Engineer: The target is a GIY-YIG domain-containing protein from Bacteroidota: MKHFVYILFSETANKYYIGETNNLERRLEEHLSHFFENSFTKIAEDWELFLKIECKDIFEARKIERHIKKMKSKKYLENLKKYPEIIKKLKEK

The starting nanobody, numbered sequentially along its chain, is: QLQLVESGGGLVQAGGSMRLSCAASRNVIFVIMGWHRQAPGKQRELVAKIKGGSTTYADSVKGRFTISRDNTKNTVYLQMNSLKVEDTAVYYCAAGEAGVWTLYWGQGTQVTVSS

In silico complex, binder last:
């Protein structure tokens, strides 16, 4: 079953969130509904989809998710979007 | 640049009615639209939402408030009946855009219910 790694960005918080799911559209709708219902939180409410990465299975998705989280780098995330070959290389390892 | 513009607020006597409107500045597909409110000194709270034809209301407004949507104009409405002094608040429109998965907020409109 195909999986996705997805990255959300909040301009207000200047932060990224990284997750994985087997149903991206449903997961994004759940995030949006959560933000709508919990507007009193201190966390920024302007999250949007920054990048999605289609993966062949859950094992590939978790490997890529873990790697991206380890990098802890906004520059790396921007490069992932700019240079698709980075993702291709990650999938090959 | 998307803007949500609220209208219809103002002063009303207790027991009265008021209708709020919220329109998007451009034609966009929203997956969720609705209203929050914030009374002085209180946290912002959900009042009503509409998502995929389903409506949800805060317990404090059930039976008195009705949310509806005009699909031809990207506009959401809040009909407020049997108003109470406790309904006094700034009312904020909110909407979530499909595709970019972003939540937008209006600037708010004051509703004041006098006894």
């Amino acid at each position: 079953m195909k999986h996705f790694v997805y990255i959300l960005f909040s301009e207000t918080a200047n932060k990224y969130y990284i997750g994985e799911t087997n149903n991206l559209e449903r997961r994004l709708e759940e995030h949006l509904s959560h933000f709508f219902e919990n507007s009193f939180t201190k966390i920024a409410e302007d999250w949007e989809l920054f990048l999605k990465i289609e993966c062949k299975d859950i094992f590939e998705a978790r490997k890529i998710e873990r790697h991206i989280k380890k990098m802890k780098s906004k520059k790396y995330l921007e490069n992932l979007k700019k240079y698709p070959e980075i993702i291709k290389k990650l999938k090959e390892k | 640049q998307l803007q949500l513009v609220e209208s219809g607020g103002g002063l009303v006597q207790a027991g009265g009615s008021m209708r709020l409107s919220c329109a998007a500045s451009r034609n966009v597909i929203f997956v969720i639209m609705g209203w929050h409110r914030q009374a002085p000194g209180k946290q912002r709270e959900l009042v009503a939402k509409i998502k995929g034809g389903s409506t949800t209301y805060a317990d404090s407004v059930k039976g008195r408030f009705t949310i509806s949507r005009d699909n031809t104009k990207n506009t959401v409405y809040l009909q407020m009946n049997s108003l109470k002094v406790e309904d006094t608040a700034v009312y904020y429109c909110a909407a979530g855009e499909a595709g970019v998965w972003t939540l937008y907020w209006g600037q708010g409109t004051q509703v004041t219910v006098s006894s």

Analyst: Everything said here about structures and binding comes from computational prediction, not from measurement.

Engineer: The first variant is V31F, in CDR1, where the valine rests against target L32. Does it help, hurt, or make no difference?

Analyst: It is predicted to hurt, so the starting design remains the parent. No reliable bound arrangement emerges, which leaves the cause uncertain, but a phenyl ring may be too bulky so close to the target's helix.

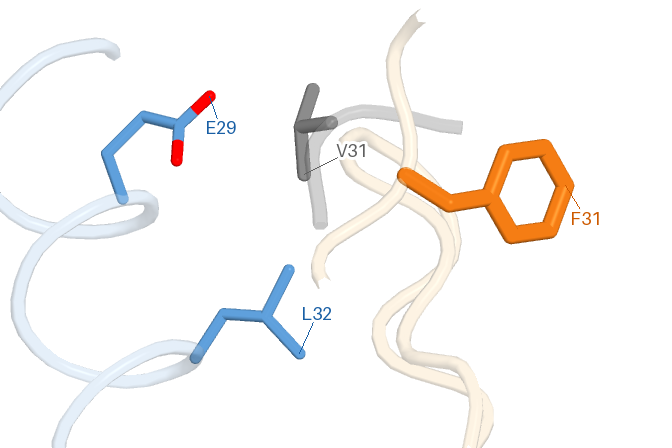
V31F is shown near target E29 and L32, with the old side chain gray, the new one orange and target residues blue. Throughout, dashed lines are the polar contacts of just the one model drawn; the description keeps to bonds found in a majority of the models.

Engineer: In CDR1, binder I32 touches target L32 and F36, and in CDR3, T102 hydrogen-bonds to target E48. How would you characterise I32M/T102S?

Analyst: Neutral: predicted binding is about the same, and the parent stays. M32 keeps both contacts and adds target S33, while S102 only grazes target L32, W47 and E48. Binder K49 replaces K51 in bonding to target S33, and binder W101 leaves target L49. Small gains and losses may cancel.

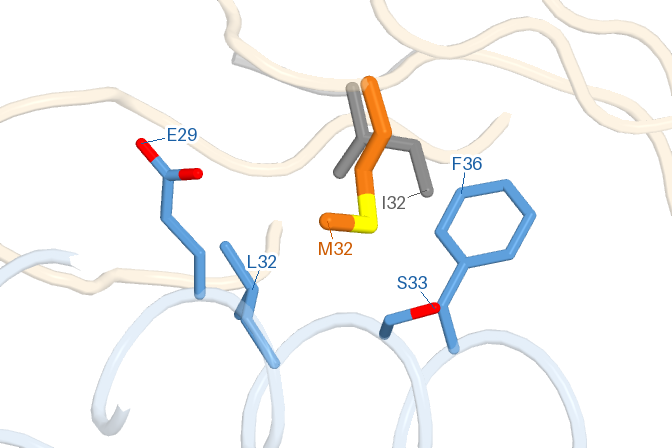
I32M is shown with target E29, L32, S33 and F36.

Engineer: G96 in CDR3 just brushes target L32. True or false: G96R makes the nanobody a weaker binder.

Analyst: True, it is predicted to be weaker and is dropped. The complex cannot be placed with confidence. A long, charged side chain plausibly fits poorly beside that nonpolar leucine.

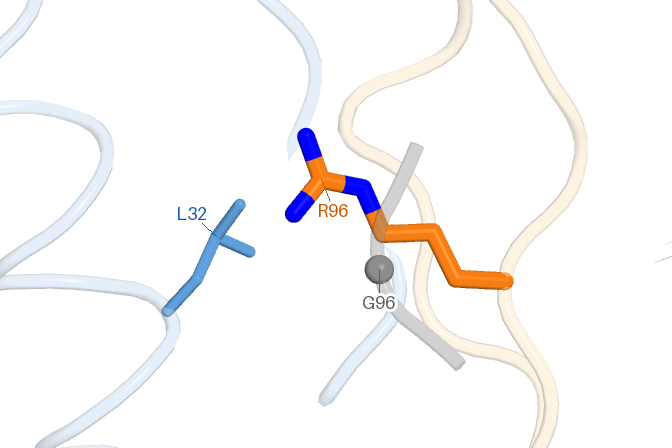
G96R is shown beside target L32.

Engineer: G96W puts an uncharged ring system at that same glycine beside target L32. Should I worry about binding?

Analyst: Yes, it is predicted to worsen, so the parent stands. There is no dependable structure to inspect, but tryptophan may be too large for the space, however well its hydrophobic surface might suit leucine.

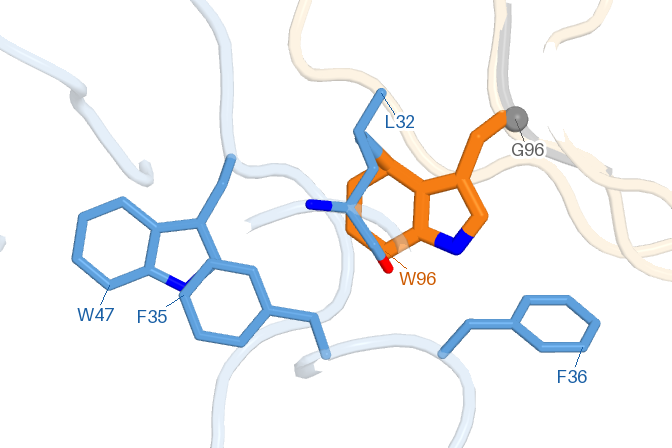
G96W is shown with target L32, F35, F36 and W47.

Engineer: A94, at the base of CDR3, lies against target F36. How do you rate A94Y?

Analyst: It hurts predicted binding and is not kept. The binding geometry becomes uncertain. Since a methyl group already reaches target F36, a tyrosine probably competes for the space that ring needs.

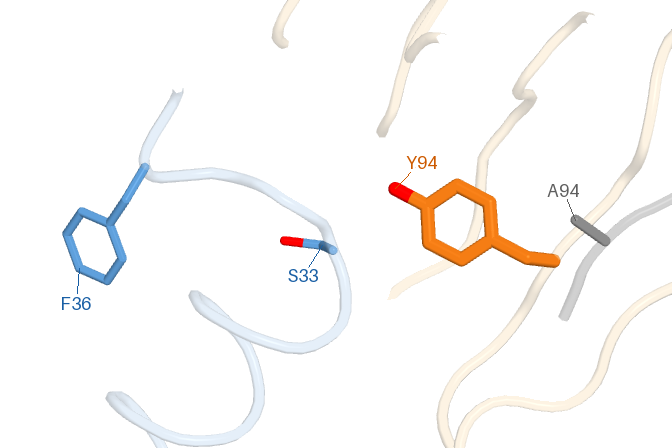
A94Y is shown with target S33 and F36.

Engineer: G34 in CDR1 scarcely meets target F36, while K49 in CDR2 lies against target F36 and E37 and forms a salt bridge with the latter. What is the effect of G34Y/K49F?

Analyst: Unfavourable: modelled binding suffers, and the parent is unchanged. No convincing complex appears. Phenylalanine cannot preserve the salt bridge, and either new ring might crowd target F36, but the two substitutions cannot be judged separately.

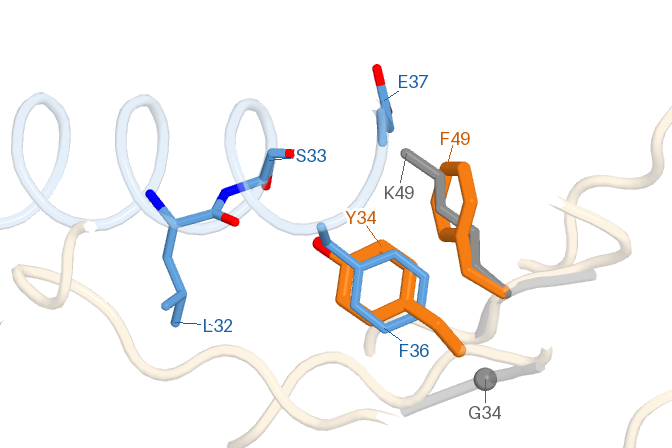
G34Y/K49F is laid onto the parent's pose, with target L32, S33, F36 and E37.

Engineer: In CDR3, T102 bonds to target E48, and L103 nestles against target F35 and F36. True or false: T102W/L103K weakens binding.

Analyst: True, according to the prediction, so neither is kept. The variant has no trustworthy placement. Lysine would bring a charge to an aromatic patch, and tryptophan would replace a small polar contact with bulk. Either could be responsible.

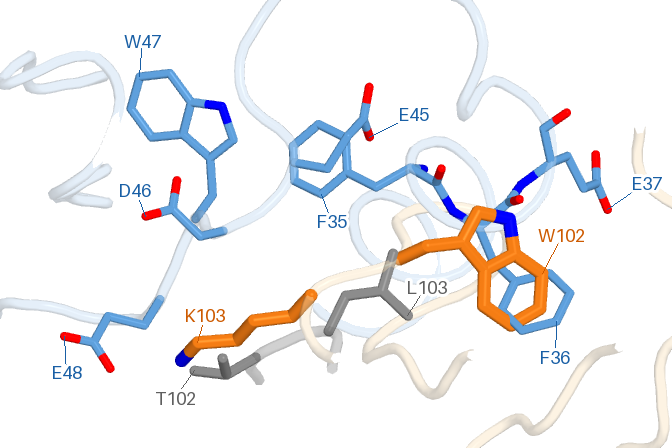
T102W/L103K is overlaid on the parent's pose, near target F35, F36, W47 and E48.

Engineer: I32L/T102G changes the binder's isoleucine against target L32 and F36, along with its threonine bonded to target E48. Is there cause for concern?

Analyst: Yes, binding is expected to worsen, and the pair is set aside. Its contacts cannot be assigned reliably. Leucine branches differently from isoleucine and glycine loosens a backbone, but this variant alone cannot tell us which matters.

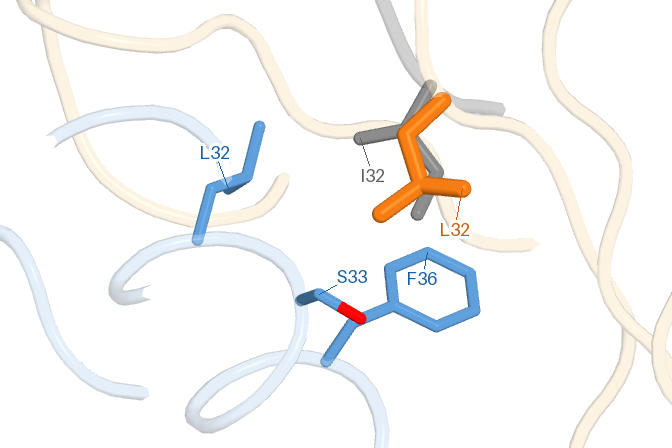
Binder substitution I32L is shown with target L32, S33 and F36.

Engineer: Then take T102G alone, removing the side chain that bonds to target E48. Helpful, harmful or neutral?

Analyst: Neutral in the prediction, so the parent keeps T102. G102 makes a backbone hydrogen bond with target W47, which may compensate. Binder W101 shifts from target E25 and E29 toward Y6, L8 and R27. This implicates I32L in the previous loss, at least when G102 is present.

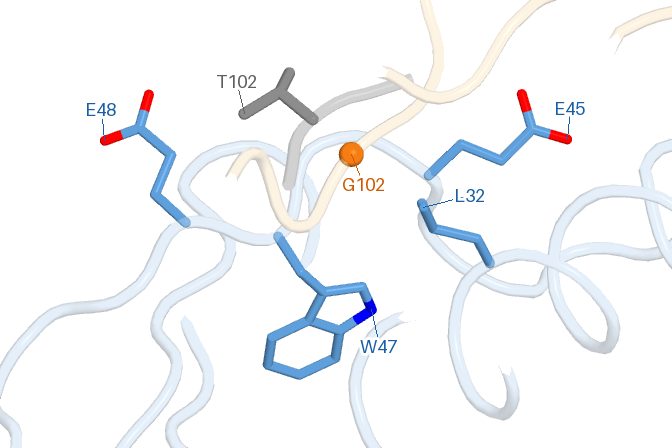
T102G is shown with target L32, E45, W47 and E48.

Engineer: T102R replaces the same hydrogen-bonding partner of target E48. How would you describe its effect?

Analyst: Favourable: predicted binding improves, and this variant becomes the parent. R102 lies against target E48 and forms a salt bridge with it. Arginine's reach and positive charge probably suit that carboxylate better than a short hydroxyl side chain does.

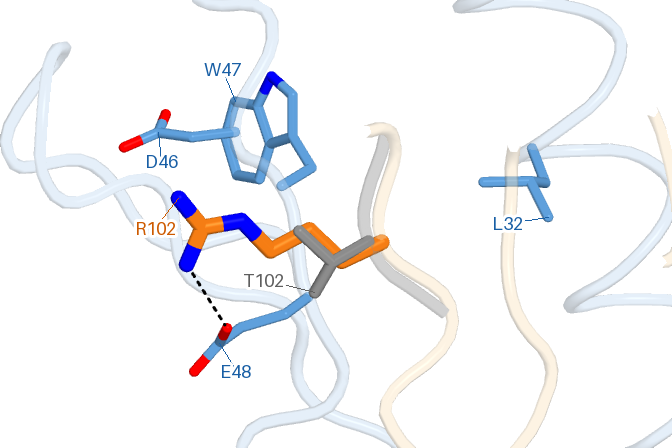
T102R is shown with target L32, D46, W47 and E48.

Engineer: Binder R102 now pairs with target E48. True or false: R102P gives a weaker binder.

Analyst: True, it is predicted to be far weaker, so R102 stays. No well-defined complex remains. Proline removes the charge and restricts the backbone. Since glycine is tolerated here without a salt bridge, distortion of CDR3 may contribute.

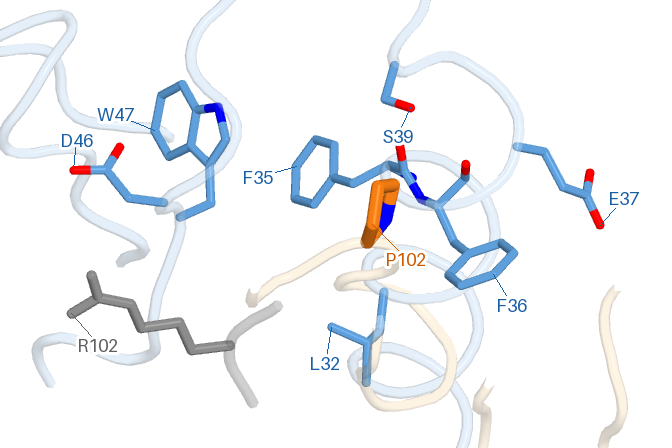
R102P is laid onto the parent's pose, near target L32, F36, D46 and W47.

Engineer: G96D changes the CDR3 glycine that lightly touches target L32. I'm worried it might wreck binding. Should I be?

Analyst: Yes, predicted binding is far worse, and the substitution is rejected. Without a credible pose I can only infer why: a carboxylate would be costly to shield from water beside leucine. Both charges have now fared poorly here.

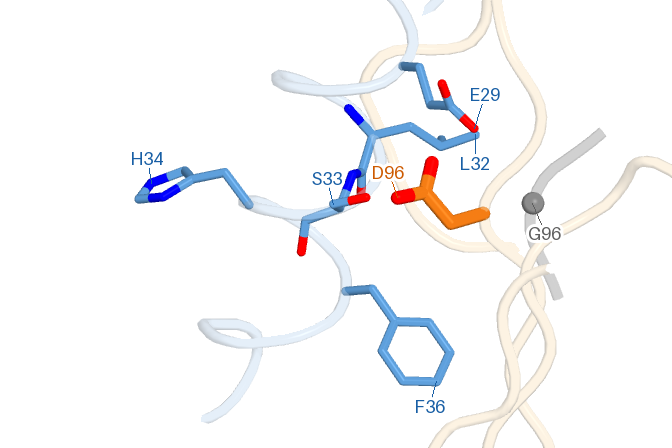
G96D is overlaid on the parent's pose, with target E29, L32, S33, H34 and F36.

Engineer: In this parent, binder L103 contacts target L32, F35 and F36. What is your rating of L103V?

Analyst: It hurts computed binding, so leucine stays. V103 still meets target F35 and F36 but loses L32, which binder W101 now touches. The shorter side chain seems to fill this hydrophobic patch less completely.

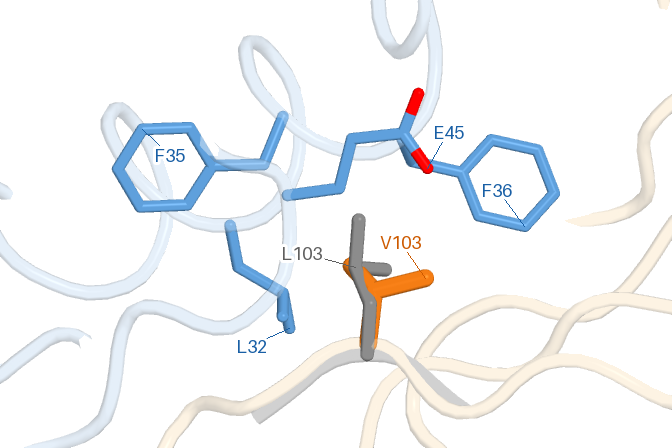
L103V is shown with target L32, F35, F36 and E45.

Engineer: K51 in CDR2 touches target E29 and hydrogen-bonds to target S33, while binder R102 pairs with target E48. Characterise K51E/R102P.

Analyst: Strongly unfavourable: predicted binding falls sharply, and the parent is retained. The bound arrangement is unresolved. E51 might repel target E29, but R102P causes a large loss alone, so this says little about position 51.

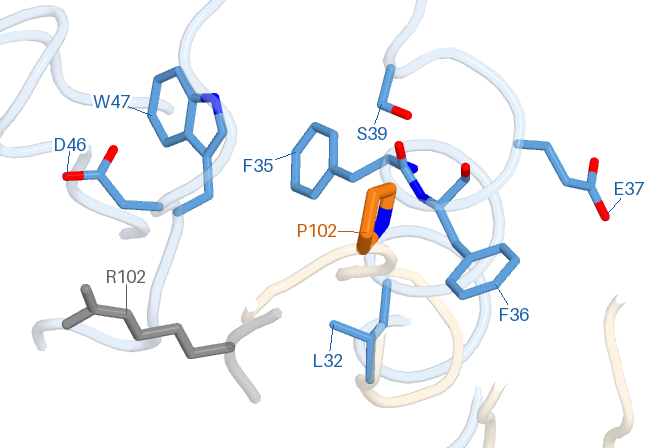
R102P from this variant is laid onto the parent's pose, near target L32, F36, D46 and W47.

Engineer: A94G removes the binder's methyl group that meets target F36. True or false: binding weakens.

Analyst: False; predicted binding barely shifts, and the parent keeps A94. G94 only skims target F36. Binder I32 and K49 pick up target S33, and W101 gains target L32, while K51 loses target E29 and S33. Position 94 appears to tolerate a small gap better than the bulk of tyrosine.

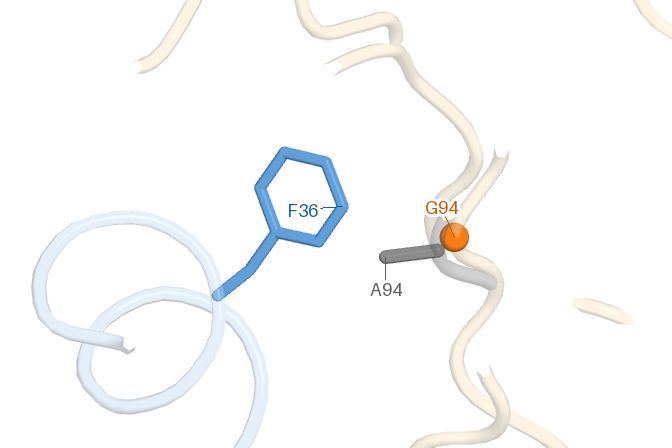
A94G is shown beside target F36.

Engineer: M33 in CDR1 has only glancing contact with target F36, as G96 in CDR3 does with target L32. Should M33T/G96V worry me?

Analyst: No, it is predicted to enhance binding greatly, and both substitutions enter the parent. V96 settles against target L32, while T33 still hardly touches F36. Binder V31 gains target E29, and framework R44 gains target S39 and F40. Binder I32 and L103 give up target L32, and V100 loses its backbone bond to target L49.

A compact, nonpolar valine may fit where arginine, tryptophan and aspartate seem not to. However, T33 could also alter how the loops sit, and neither substitution appears alone, so the credit belongs to the pair.

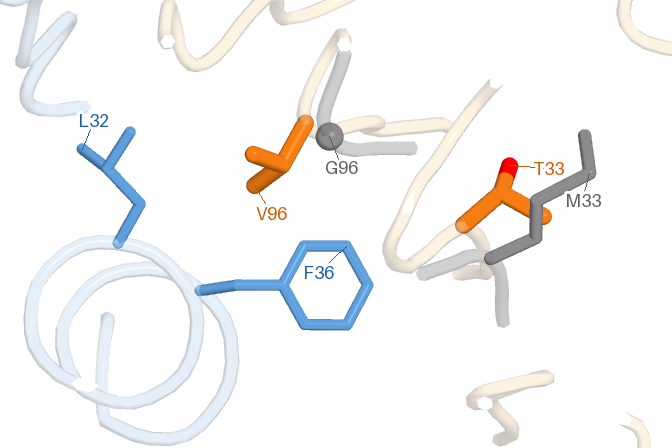
M33T/G96V is shown with target L32 and F36.

Engineer: Binder R102 still has its salt bridge to target E48. Does R102H help, hurt or leave things level?

Analyst: It hurts in the prediction and is not carried forward. H102 touches target E48 and hydrogen-bonds to it, but the salt bridge is gone. Histidine is shorter and mostly uncharged, which likely makes it a poorer partner.

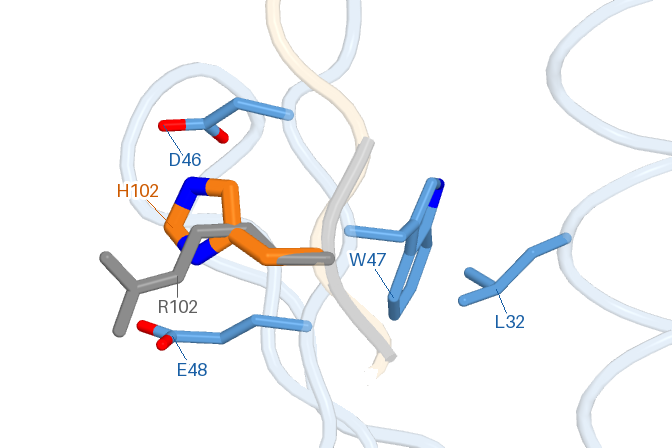
R102H is shown with target L32, D46, W47 and E48.

Engineer: And how would you characterise R102Y, at that same partner of target E48?

Analyst: Very unfavourable: modelled binding is far worse, so arginine remains. Y102 rests on target E48 with neither a salt bridge nor a hydrogen bond. Binder R44 loses target S39 and its bond to the K42 backbone, and binder W105 loses its bond to the target's E45 backbone. These wider losses may explain the size of the drop.

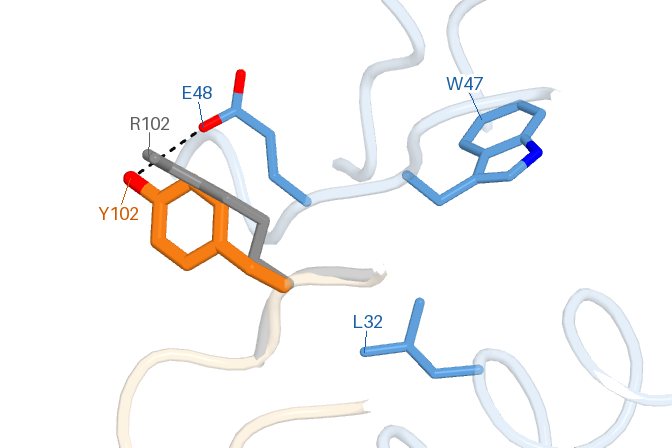
R102Y is shown with target L32, W47 and E48.

Engineer: Binder T33 grazes target F36, while L103 sits against target F35 and F36 and shares a backbone hydrogen bond with target W47. True or false: T33L/L103P weakens binding.

Analyst: True, it is predicted to be much weaker, and the parent stands. L33 remains marginal to target F36. P103 moves to target D46 and W47, without the backbone bond. Binder I32 gains target L32 and S33, V31 loses target E29, and R44 trades target S39 and F40 for a salt bridge with E45. Proline's missing amide hydrogen and its departure from the two phenylalanines are plausible causes, though T33L may contribute.

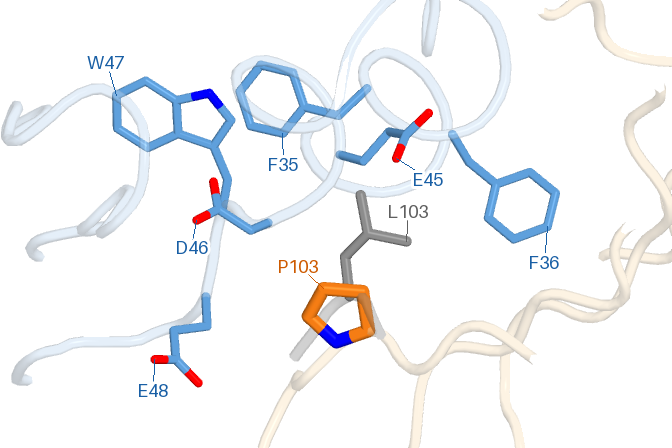
L103P is shown with target F35, F36, E45, D46, W47 and E48.

Engineer: Which design comes out best overall?

Analyst: The one carrying M33T/G96V/T102R, whose interface is confidently modelled and whose predicted binding is far better than the start's: QLQLVESGGGLVQAGGSMRLSCAASRNVIFVITGWHRQAPGKQRELVAKIKGGSTTYADSVKGRFTISRDNTKNTVYLQMNSLKVEDTAVYYCAAVEAGVWRLYWGQGTQVTVSS

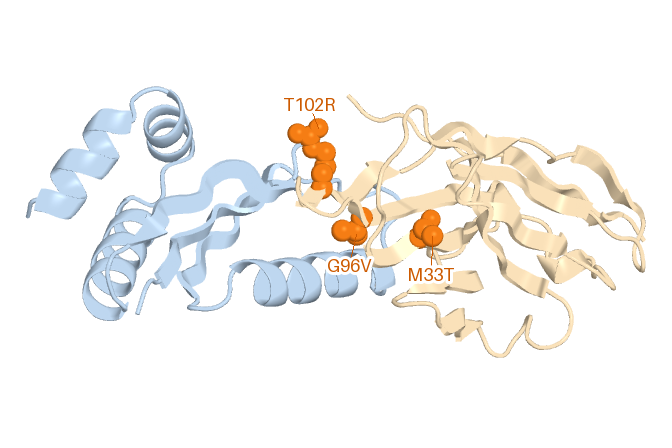
The whole final complex is shown with the target pale blue, the binder pale orange and side chains that differ from the start as orange spheres.

Engineer: What does this target want from a binder?

Analyst: The predictions favour a close hydrophobic fit around target L32, F35 and F36. Binder I32, H36, L46, K49, A94 and L103 surround target F36, while W101 lies along target E25, L28, E29 and L32. Leucine does better than valine at binder position 103, and position 94 suits a small residue. At 96, the favoured choice is valine against target L32, accompanied by T33.

Around that core, they favour positive side chains facing acidic ones: binder R102 with target E48, and K49 with target E37, though only the arginine's benefit is isolated. Backbone hydrogen bonds join binder W101 and L103 to target L49 and W47, and framework R44 and W105 hold the target's loop from S39 to E45.

They argue against large rings at binder positions 31, 94 and 96, either charge at 96, and trading R102 for proline, histidine or tyrosine. Leucine at 32 and lysine or proline at 103 are also suspect, although that evidence comes from paired substitutions.